The target is a DUF4298 domain-containing protein from Moraxella, and the sequence used here may be just one domain of it. The binder, an antibody Fv, sits on a patch of helices and loops where aromatic side chains lie among acidic ones.

Target: MQQKISHYQALYREWLALQADNDKLMANLHRQNAITDELSAFYFNHHGQSDWQRYYEALENGADVDLTTDGEYSVMSQDTLWDMFCDERAFYERLSKFAQNRLHDLNNK

Starting design: VH: EVQLVESGGGVVQPGGSLRLSCVASGFTFKYFAMNWVRQAPGKGLEWVAFVKAKDNKKYYAESVRGRFTISRDDSKNTVFLQMDSLRPEDTAIYYCAKESPVVGEYGPVRYLKHWGQGTLVTVSS VL: QSALTQPASVSGSPGQSITISCTGTSSDVGLLDGVSWYRQHPGEAPKAIIFDVTKRPSGISNRFSGSKFGNTASLTISGLQAEDEADYYCAAITEDRKTLFGGGTKVTVL

Predicted starting complex, target first:
Amino acid sequence: MQQKISHYQALYREWLALQADNDKLMANLHRQNAITDELSAFYFNHHGQSDWQRYYEALENGADVDLTTDGEYSVMSQDTLWDMFCDERAFYERLSKFAQNRLHDLNNK
Amino acid sequence: EVQLVESGGGVVQPGGSLRLSCVASGFTFKYFAMNWVRQAPGKGLEWVAFVKAKDNKKYYAESVRGRFTISRDDSKNTVFLQMDSLRPEDTAIYYCAKESPVVGEYGPVRYLKHWGQGTLVTVSS
Amino acid sequence: QSALTQPASVSGSPGQSITISCTGTSSDVGLLDGVSWYRQHPGEAPKAIIFDVTKRPSGISNRFSGSKFGNTASLTISGLQAEDEADYYCAAITEDRKTLFGGGTKVTVL
């Protein structure tokens, strides 16, 4: 009796600790969404050519600008921002499927 | 002005190796994807290989996968095509081509905006 | 092998309009949504004349126009001139990021 109760108590304690990490994840996702929205406004046009496209054509014409980074890919490199938008969509598609599968399991209890 | 100059073509025996170079000028080379496209005598265009600017990911036509290697040296504004295990059907003019994306409503639309003059590779006994 | 089908040849008289078709045969919906077209004169490198279905690079005559309907893209050359005699290729990017060329169309000006 005591040994089983101690086991289930330890499992619940771990569940609570993991839940705190999940709250931080949700805050991070909200911040990433805000960042993506700002980068999307830079990359995609709304009234003709986007700023990204204009700057990229300047690079094609030999413009000399400092694009030094801290190790990450340059936002002005071909596909950096597009790959990020695709990765974000893929992440949310996986997250949505994970959530739907879990809710399905819970609803069958 | 964008210029692309291929070199390294020549005559080689079946099973041999050859390394093509394409030297670029007039643009900020390292931020643009580069392609190789070939054309056999009297035939149409065949895309061969592509290297991304961002992360140097490489893509190959199935006809050359495992035998050809595309690479780039951004410090020399040069893209390379290492061709190993050459076959007679690899005989072609090899063009270097610079890709240019245009941002569309649903993502980038890409095309081969600038082309070099080509370099001839002949694979024969 | 090319998955983009073009007629082997098309001919017209000076001043006429001609149309070159480019038809996808794969199950890839939207393969031609970003189609580009290239002209090649004998002994020369290809030159882009249309991108993104309808758009012309700088310096390309407005006699060249592009369109798409369903799984078929079209290049139209109006006011046909002797210098339009060349080979013409359509191109598309597949889902796995590879470029696919059509088999090419020889245009003859009669």

Heavy-chain residues carry the prefix H:, light-chain residues L:, and target residues none. Numbering runs sequentially along each chain and follows no antibody scheme. Every structure and binding effect described here is computed, not measured.

The site's helices supply Tyr43, Trp52, Gln53, Tyr56, Leu59, Glu60, Trp82 and Asp83, while its loops supply Phe44, Leu67, Tyr73 and the stretch from Met76 to Asp79. The heavy chain makes most of the starting contacts. Each design is compared with its parent, the best design up to that point.

## Design 1: H:Y31I

With H:Y31I, predicted binding improves. In CDR-H1, H:Tyr31 lies against Leu67, Ser74, Met76 and Ser77. Isoleucine keeps the Met76 and Ser77 contacts, along with the backbone hydrogen bonds to Tyr56 and Gln78, but trades Leu67 and Ser74 for Tyr56 and Leu59. Nearby, H:Lys30 picks up Leu67 and H:Phe32 lets go of Leu59.

A compact, branched hydrocarbon probably fits this nonpolar part of the helix better than a long aromatic side chain. This design becomes the parent.

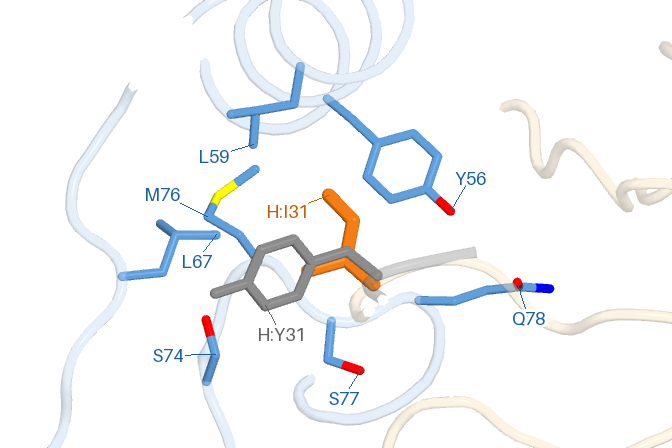
H:Y31I among Tyr56, Leu59, Leu67, Met76, Ser77 and Gln78, with the old side chain in gray, the new one in orange and target residues in blue. Dashes in these pictures mark polar contacts in a single prediction; the text counts only contacts that most of the models share.

## Design 2: H:E99Y

All told, the H:E99Y variant is predicted to bind more weakly. H:Glu99, in CDR-H3, hydrogen-bonds to Gln78, whereas tyrosine only grazes it. H:Lys54 also loses its backbone hydrogen bond to Ser77 and its packing against Asp83, although L:Arg97 gains a salt bridge to Asp83.

A carboxylate is a good partner for a glutamine amide, and the bulky ring seems unable to replace it. The parent stays.

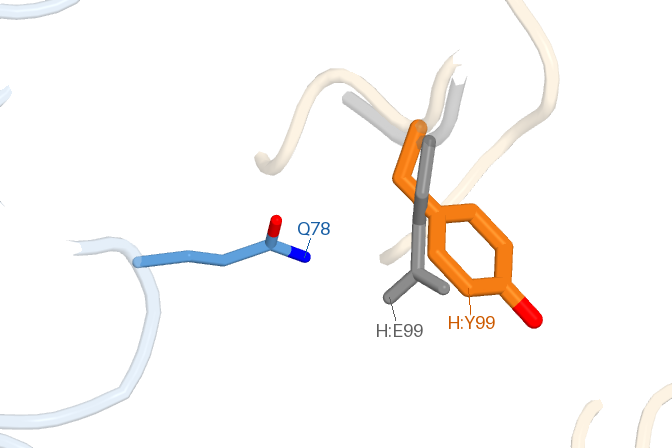
H:E99Y next to Gln78.

## Design 3: H:F27L, H:T28I, H:D55P, H:V103F

As far as predicted binding goes, combining H:F27L, H:T28I, H:D55P and H:V103F is highly detrimental. In CDR-H1, position 27 loses Glu60, and position 28 gives up its backbone hydrogen bond with Leu59 to lie against Val65 and Leu67. H:Ile31 loses its hold on Tyr56. In CDR-H2, proline keeps the Tyr73 contact and removes a negative charge near Asp83.

In CDR-H3, H:Phe103 still meets Tyr43, Trp52 and Gln53, but lacks valine's contacts with Phe44 and Asn45 and its backbone hydrogen bonds to Asn45 and Gln53. Both CDR-H1 and CDR-H3 appear less well seated, though no single mutation can be blamed. None is kept.

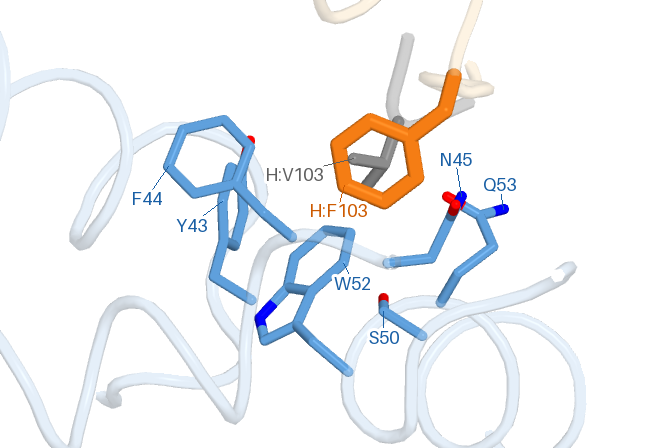
H:V103F among Tyr43, Phe44, Asn45, Trp52 and Gln53.

## Design 4: H:K30S

H:K30S makes little difference to predicted binding. The CDR-H1 lysine rests against Leu67, while the shorter serine just brushes Ser77. The Leu67 contact therefore seems to contribute little. The parent is unchanged.

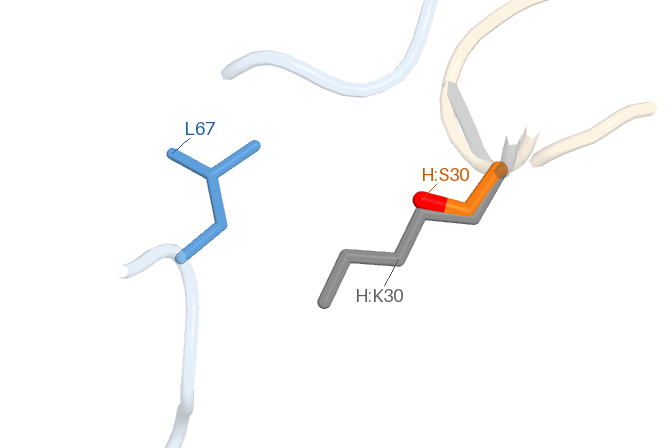
H:K30S near Leu67.

## Design 5: H:R110K

H:R110K weakens predicted affinity for the target. H:Arg110, in CDR-H3, forms a salt bridge with Asp79. Lysine keeps the positive charge but loses the bridge, making only slight contact with Gln78. H:Lys30 also leaves Leu67.

Charge alone is apparently not enough: arginine's longer reach and broad guanidinium group may be needed to meet the carboxylate. Arginine stays.

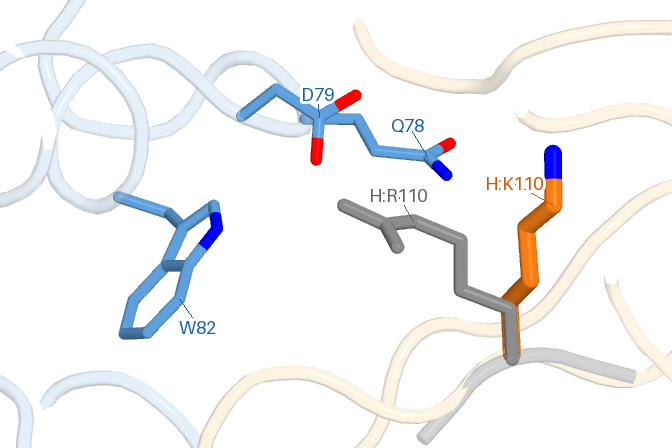
H:R110K near Gln78, Asp79 and Trp82.

## Design 6: H:F32I, H:A33K, H:V103M, H:G104L

With H:F32I, H:A33K, H:V103M and H:G104L, predicted binding suffers badly. In the parent, H:Phe32 lies against Tyr56 and Glu60, the H:Ala33 backbone bonds to Gln78, H:Val103 nestles among Tyr43, Phe44 and Trp52, and H:Gly104 skims Phe44.

The variant cannot be placed reliably on the target, so there are no new contacts to read. Removing a ring while enlarging three tightly placed residues could spoil the fit, but that is a guess. All four mutations are dropped.

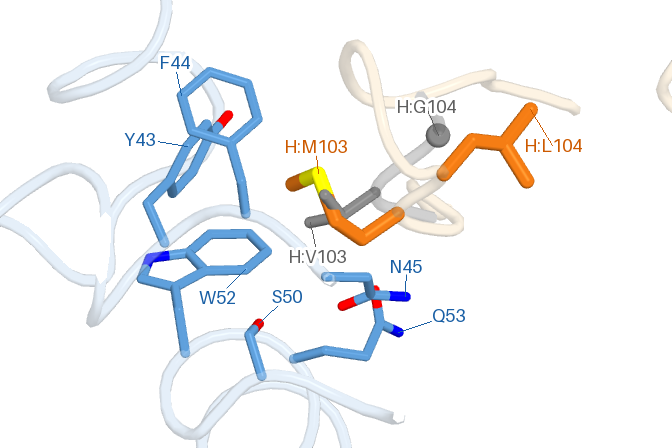
H:V103M and H:G104L with Tyr43, Phe44, Asn45, Trp52 and Gln53.

## Design 7: L:R97Y

Overall, the L:R97Y variant is expected to bind about as well as the parent. The CDR-L3 arginine forms a salt bridge with Asp79, while tyrosine sits at the fringe of Asp79 and Asp83. This bridge seems dispensable here, perhaps because H:Arg110 also pairs with Asp79. The mutation is not carried forward.

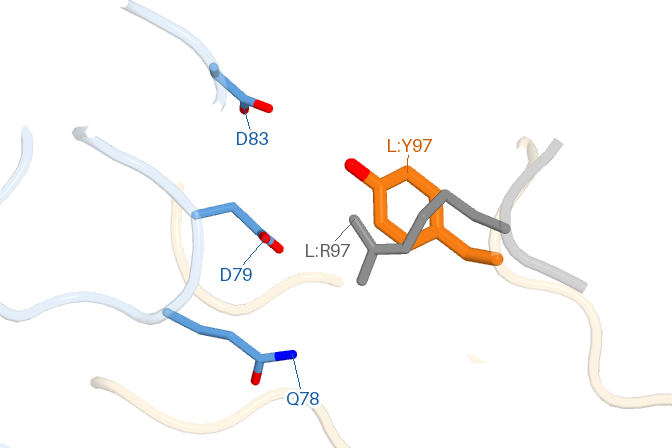
L:R97Y near Gln78, Asp79 and Asp83.

## Design 8: H:K30S, H:A33G, H:K54G, H:G104T

For predicted binding, the combination of H:K30S, H:A33G, H:K54G and H:G104T is beneficial. Position 30 again loses Leu67, H:Gly33 preserves the backbone hydrogen bond to Gln78, and H:Thr104, like glycine, only skims Phe44. In CDR-H2, position 54 gives up a good deal: packing against Tyr73, Thr80 and Asp83, a salt bridge to Asp83 and a backbone hydrogen bond to Ser77. Meanwhile, H:Pro101 gains contact with Trp52.

These contacts do not readily explain the gain, though the new glycines might let the loops settle more comfortably. H:K30S was neutral alone and the others are not isolated, so the credit goes to the set. This is the new parent.

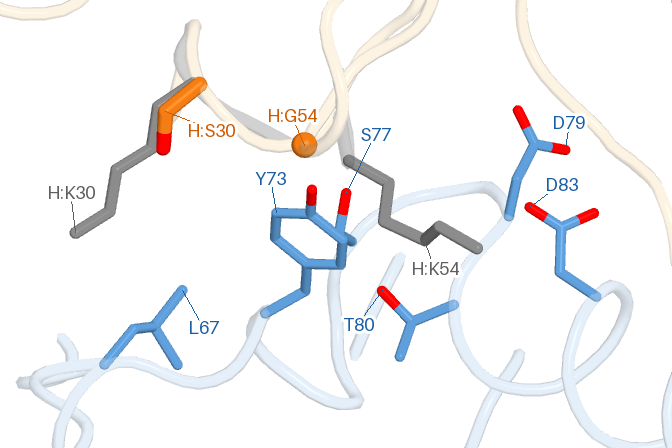
H:K54G and H:K30S with Leu67, Tyr73, Ser77, Thr80 and Asp83.

## Design 9: H:G26N

H:G26N leaves modelled binding about the same. Glycine and asparagine alike hover at the margin of Glu60, Asn61 and Gly62. This end of CDR-H1 is probably too peripheral for the added amide to find a partner. The parent stands.

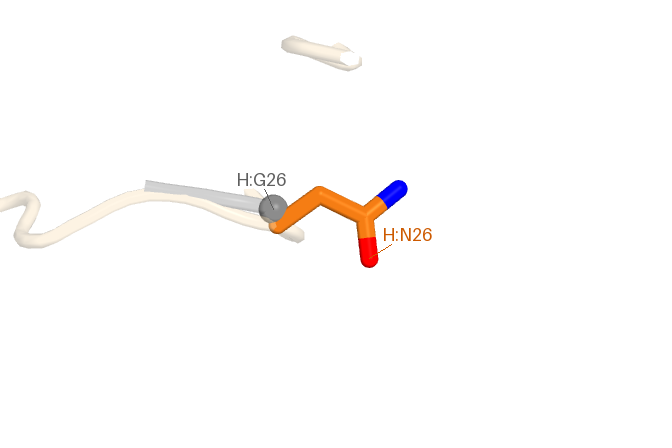
H:G26N, with no target residue close enough to be drawn.

## Design 10: H:I31V, H:S100T, H:R110M, L:R97H

Together, H:I31V, H:S100T, H:R110M and L:R97H lower predicted affinity. Valine, a carbon shorter than isoleucine, keeps the backbone hydrogen bonds but no longer reaches Leu59. H:Thr100 retains serine's hydrogen bond to Glu60. Both arginine salt bridges to Asp79 disappear, as H:Met110 leans on Gln78 and L:His97 offers Asp79 a hydrogen bond instead.

Poorer charge pairing and thinner packing are both plausible causes, and this design cannot separate them. The set is discarded.

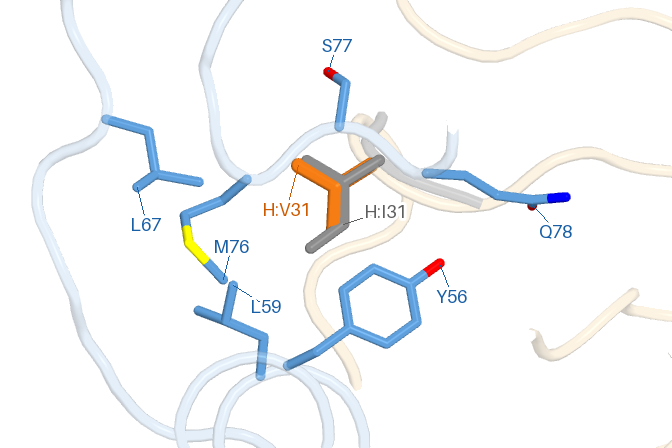
H:I31V among Tyr56, Leu59, Met76, Ser77 and Gln78.

## Design 11: H:F27Y, H:S100G, H:Y106F, H:R110E

With H:F27Y, H:S100G, H:Y106F and H:R110E, computed binding suffers. The two aromatic swaps change little, with position 27 still against Glu60 and position 106 still at the edge of Trp82. Glycine at 100, however, has no hydroxyl to bond with Glu60, and H:Glu110 puts a negative charge beside Asp79 where a salt bridge used to be. H:Pro101 also loses Trp52.

The charge reversal is a natural suspect, though it is not tested alone. The parent remains.

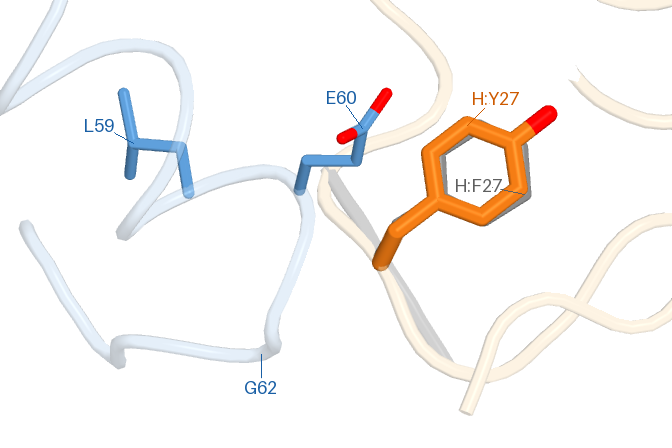
H:F27Y near Leu59, Glu60 and Gly62.

## Design 12: H:F27D, H:F32Y, H:G33E, H:S100T

Taken as a whole, the variant with H:F27D, H:F32Y, H:G33E and H:S100T is predicted to bind more weakly. H:Asp27 loses the ring's contact with Glu60, and H:Tyr32 only grazes Tyr56, Leu59 and Glu60. H:Glu33 touches Gln78 but lacks the backbone hydrogen bond, and brings its charge close to Asp79. H:Thr100 still bonds to Glu60.

H:Ile31 loses its backbone bonds to Tyr56 and Gln78, and H:Thr28 bonds differently to Leu59. Adding acids against an acidic surface may unseat CDR-H1, and new contacts from H:Val2 to Glu60 and H:Lys52 to Asp79 do not appear to compensate. Nothing is kept.

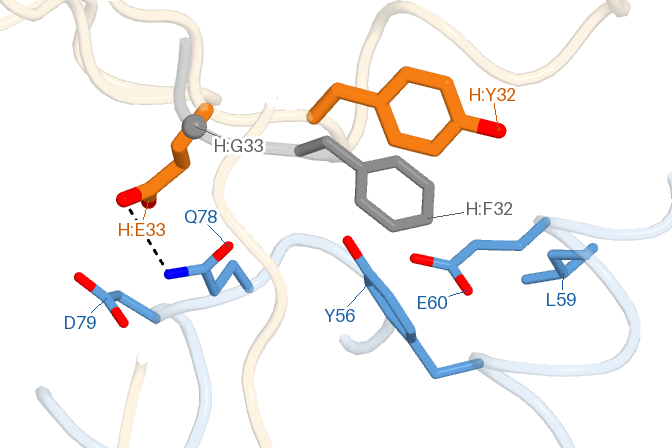
H:F32Y and H:G33E with Tyr56, Leu59, Glu60, Gln78 and Asp79.

## Design 13: L:V29A

As far as predicted binding goes, L:V29A is neutral. Neither valine nor alanine at this CDR-L1 position makes a lasting contact with the target, so trimming the side chain presumably goes unnoticed at the interface. The parent keeps valine.

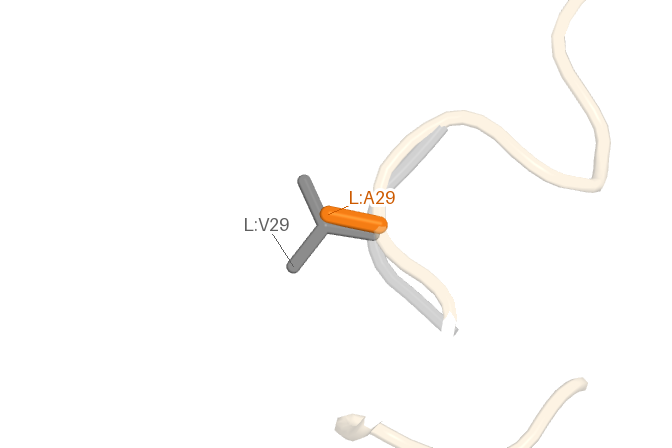
L:V29A, with no target residue near enough to show.

## Design 14: H:P101L

H:P101L makes predicted binding stronger. Both residues lie against Trp52, Tyr56 and Gln78 and make a backbone hydrogen bond to Gln53. H:Leu101 adds a backbone hydrogen bond to Tyr56, while H:Ile31 loses its own bond to that residue.

Unlike proline, leucine has a backbone NH to donate, and its flexible nonpolar side chain may fit the aromatic rings more snugly. Either could account for the gain. This design becomes the parent.

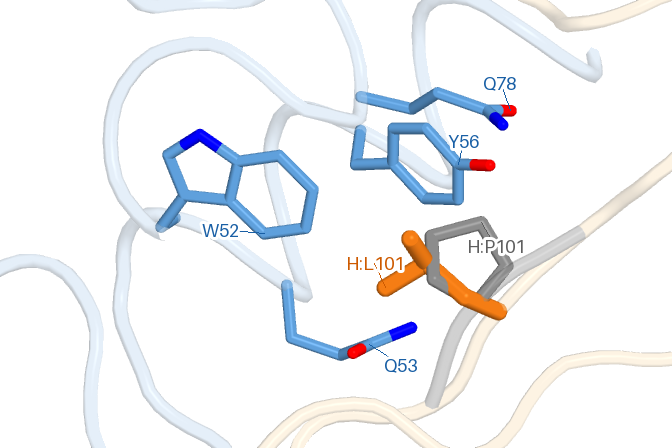
H:P101L among Trp52, Gln53, Tyr56 and Gln78.

## Design 15: L:R97Q

L:R97Q reduces expected affinity for the target. Glutamine loses the salt bridge to Asp79 and finds no stable contact in its place. H:Arg110 loses its bridge to Asp79 too, while H:Glu99 shifts away from Asp79 and rests against Gln78.

Since tyrosine was tolerated here in an earlier parent, losing the light-chain bridge is unlikely to be the whole story. The accompanying disruption at H:Arg110 may matter more. The mutation is dropped.

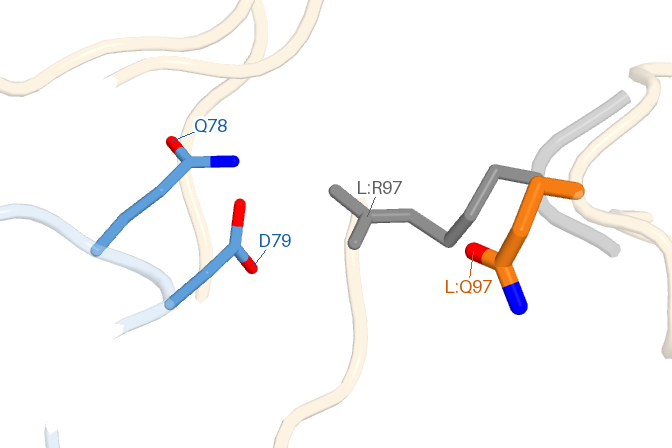
L:R97Q near Gln78 and Asp79.

## The best design

Design 14 is the best overall, with a confidently modelled interface and far better predicted binding than the start. It carries H:K30S, H:Y31I, H:A33G, H:K54G, H:P101L and H:G104T, and its light chain is unchanged.

Final design: VH: EVQLVESGGGVVQPGGSLRLSCVASGFTFSIFGMNWVRQAPGKGLEWVAFVKAGDNKKYYAESVRGRFTISRDDSKNTVFLQMDSLRPEDTAIYYCAKESLVVTEYGPVRYLKHWGQGTLVTVSS VL: QSALTQPASVSGSPGQSITISCTGTSSDVGLLDGVSWYRQHPGEAPKAIIFDVTKRPSGISNRFSGSKFGNTASLTISGLQAEDEADYYCAAITEDRKTLFGGGTKVTVL

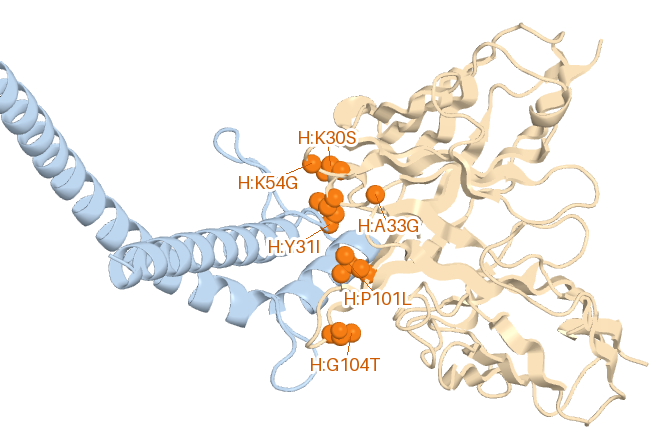
The final complex, with the target in pale blue, the binder in pale orange and the side chains that differ from the start as orange spheres.

## What this target wants

The predictions favor medium-sized aliphatic side chains against the nonpolar helix face: H:Ile31 at Tyr56, Leu59 and Met76, and H:Leu101 at Trp52 and Tyr56. The best model also keeps H:Val103 among Tyr43, Phe44 and Trp52, and phenylalanines at H:27 and H:32 beside Glu60. Designs replacing these three fare worse, though always with other mutations present.

Around that core, the models favor precise polar partners. H:Arg110 pairs with Asp79 in a way lysine does not, and H:Glu99 bonds to Gln78. Glu60 is met by H:Lys98, H:Lys113 and the hydroxyl of H:Ser100, and Asp83 by H:Lys52. Backbone hydrogen bonds to Gln53, Tyr56, Leu59 and Gln78 tie the loops down, and position H:33 stays small in every improved design.

The predictions argue against tyrosine at H:99, glutamine at L:97 and any change that pulls H:Arg110 away from Asp79. More tentatively, they discourage new acids near Glu60 or Asp79 and extra bulk at H:33 or H:103. The substitutions tried alone at H:26, H:30 and L:29 make little predicted difference.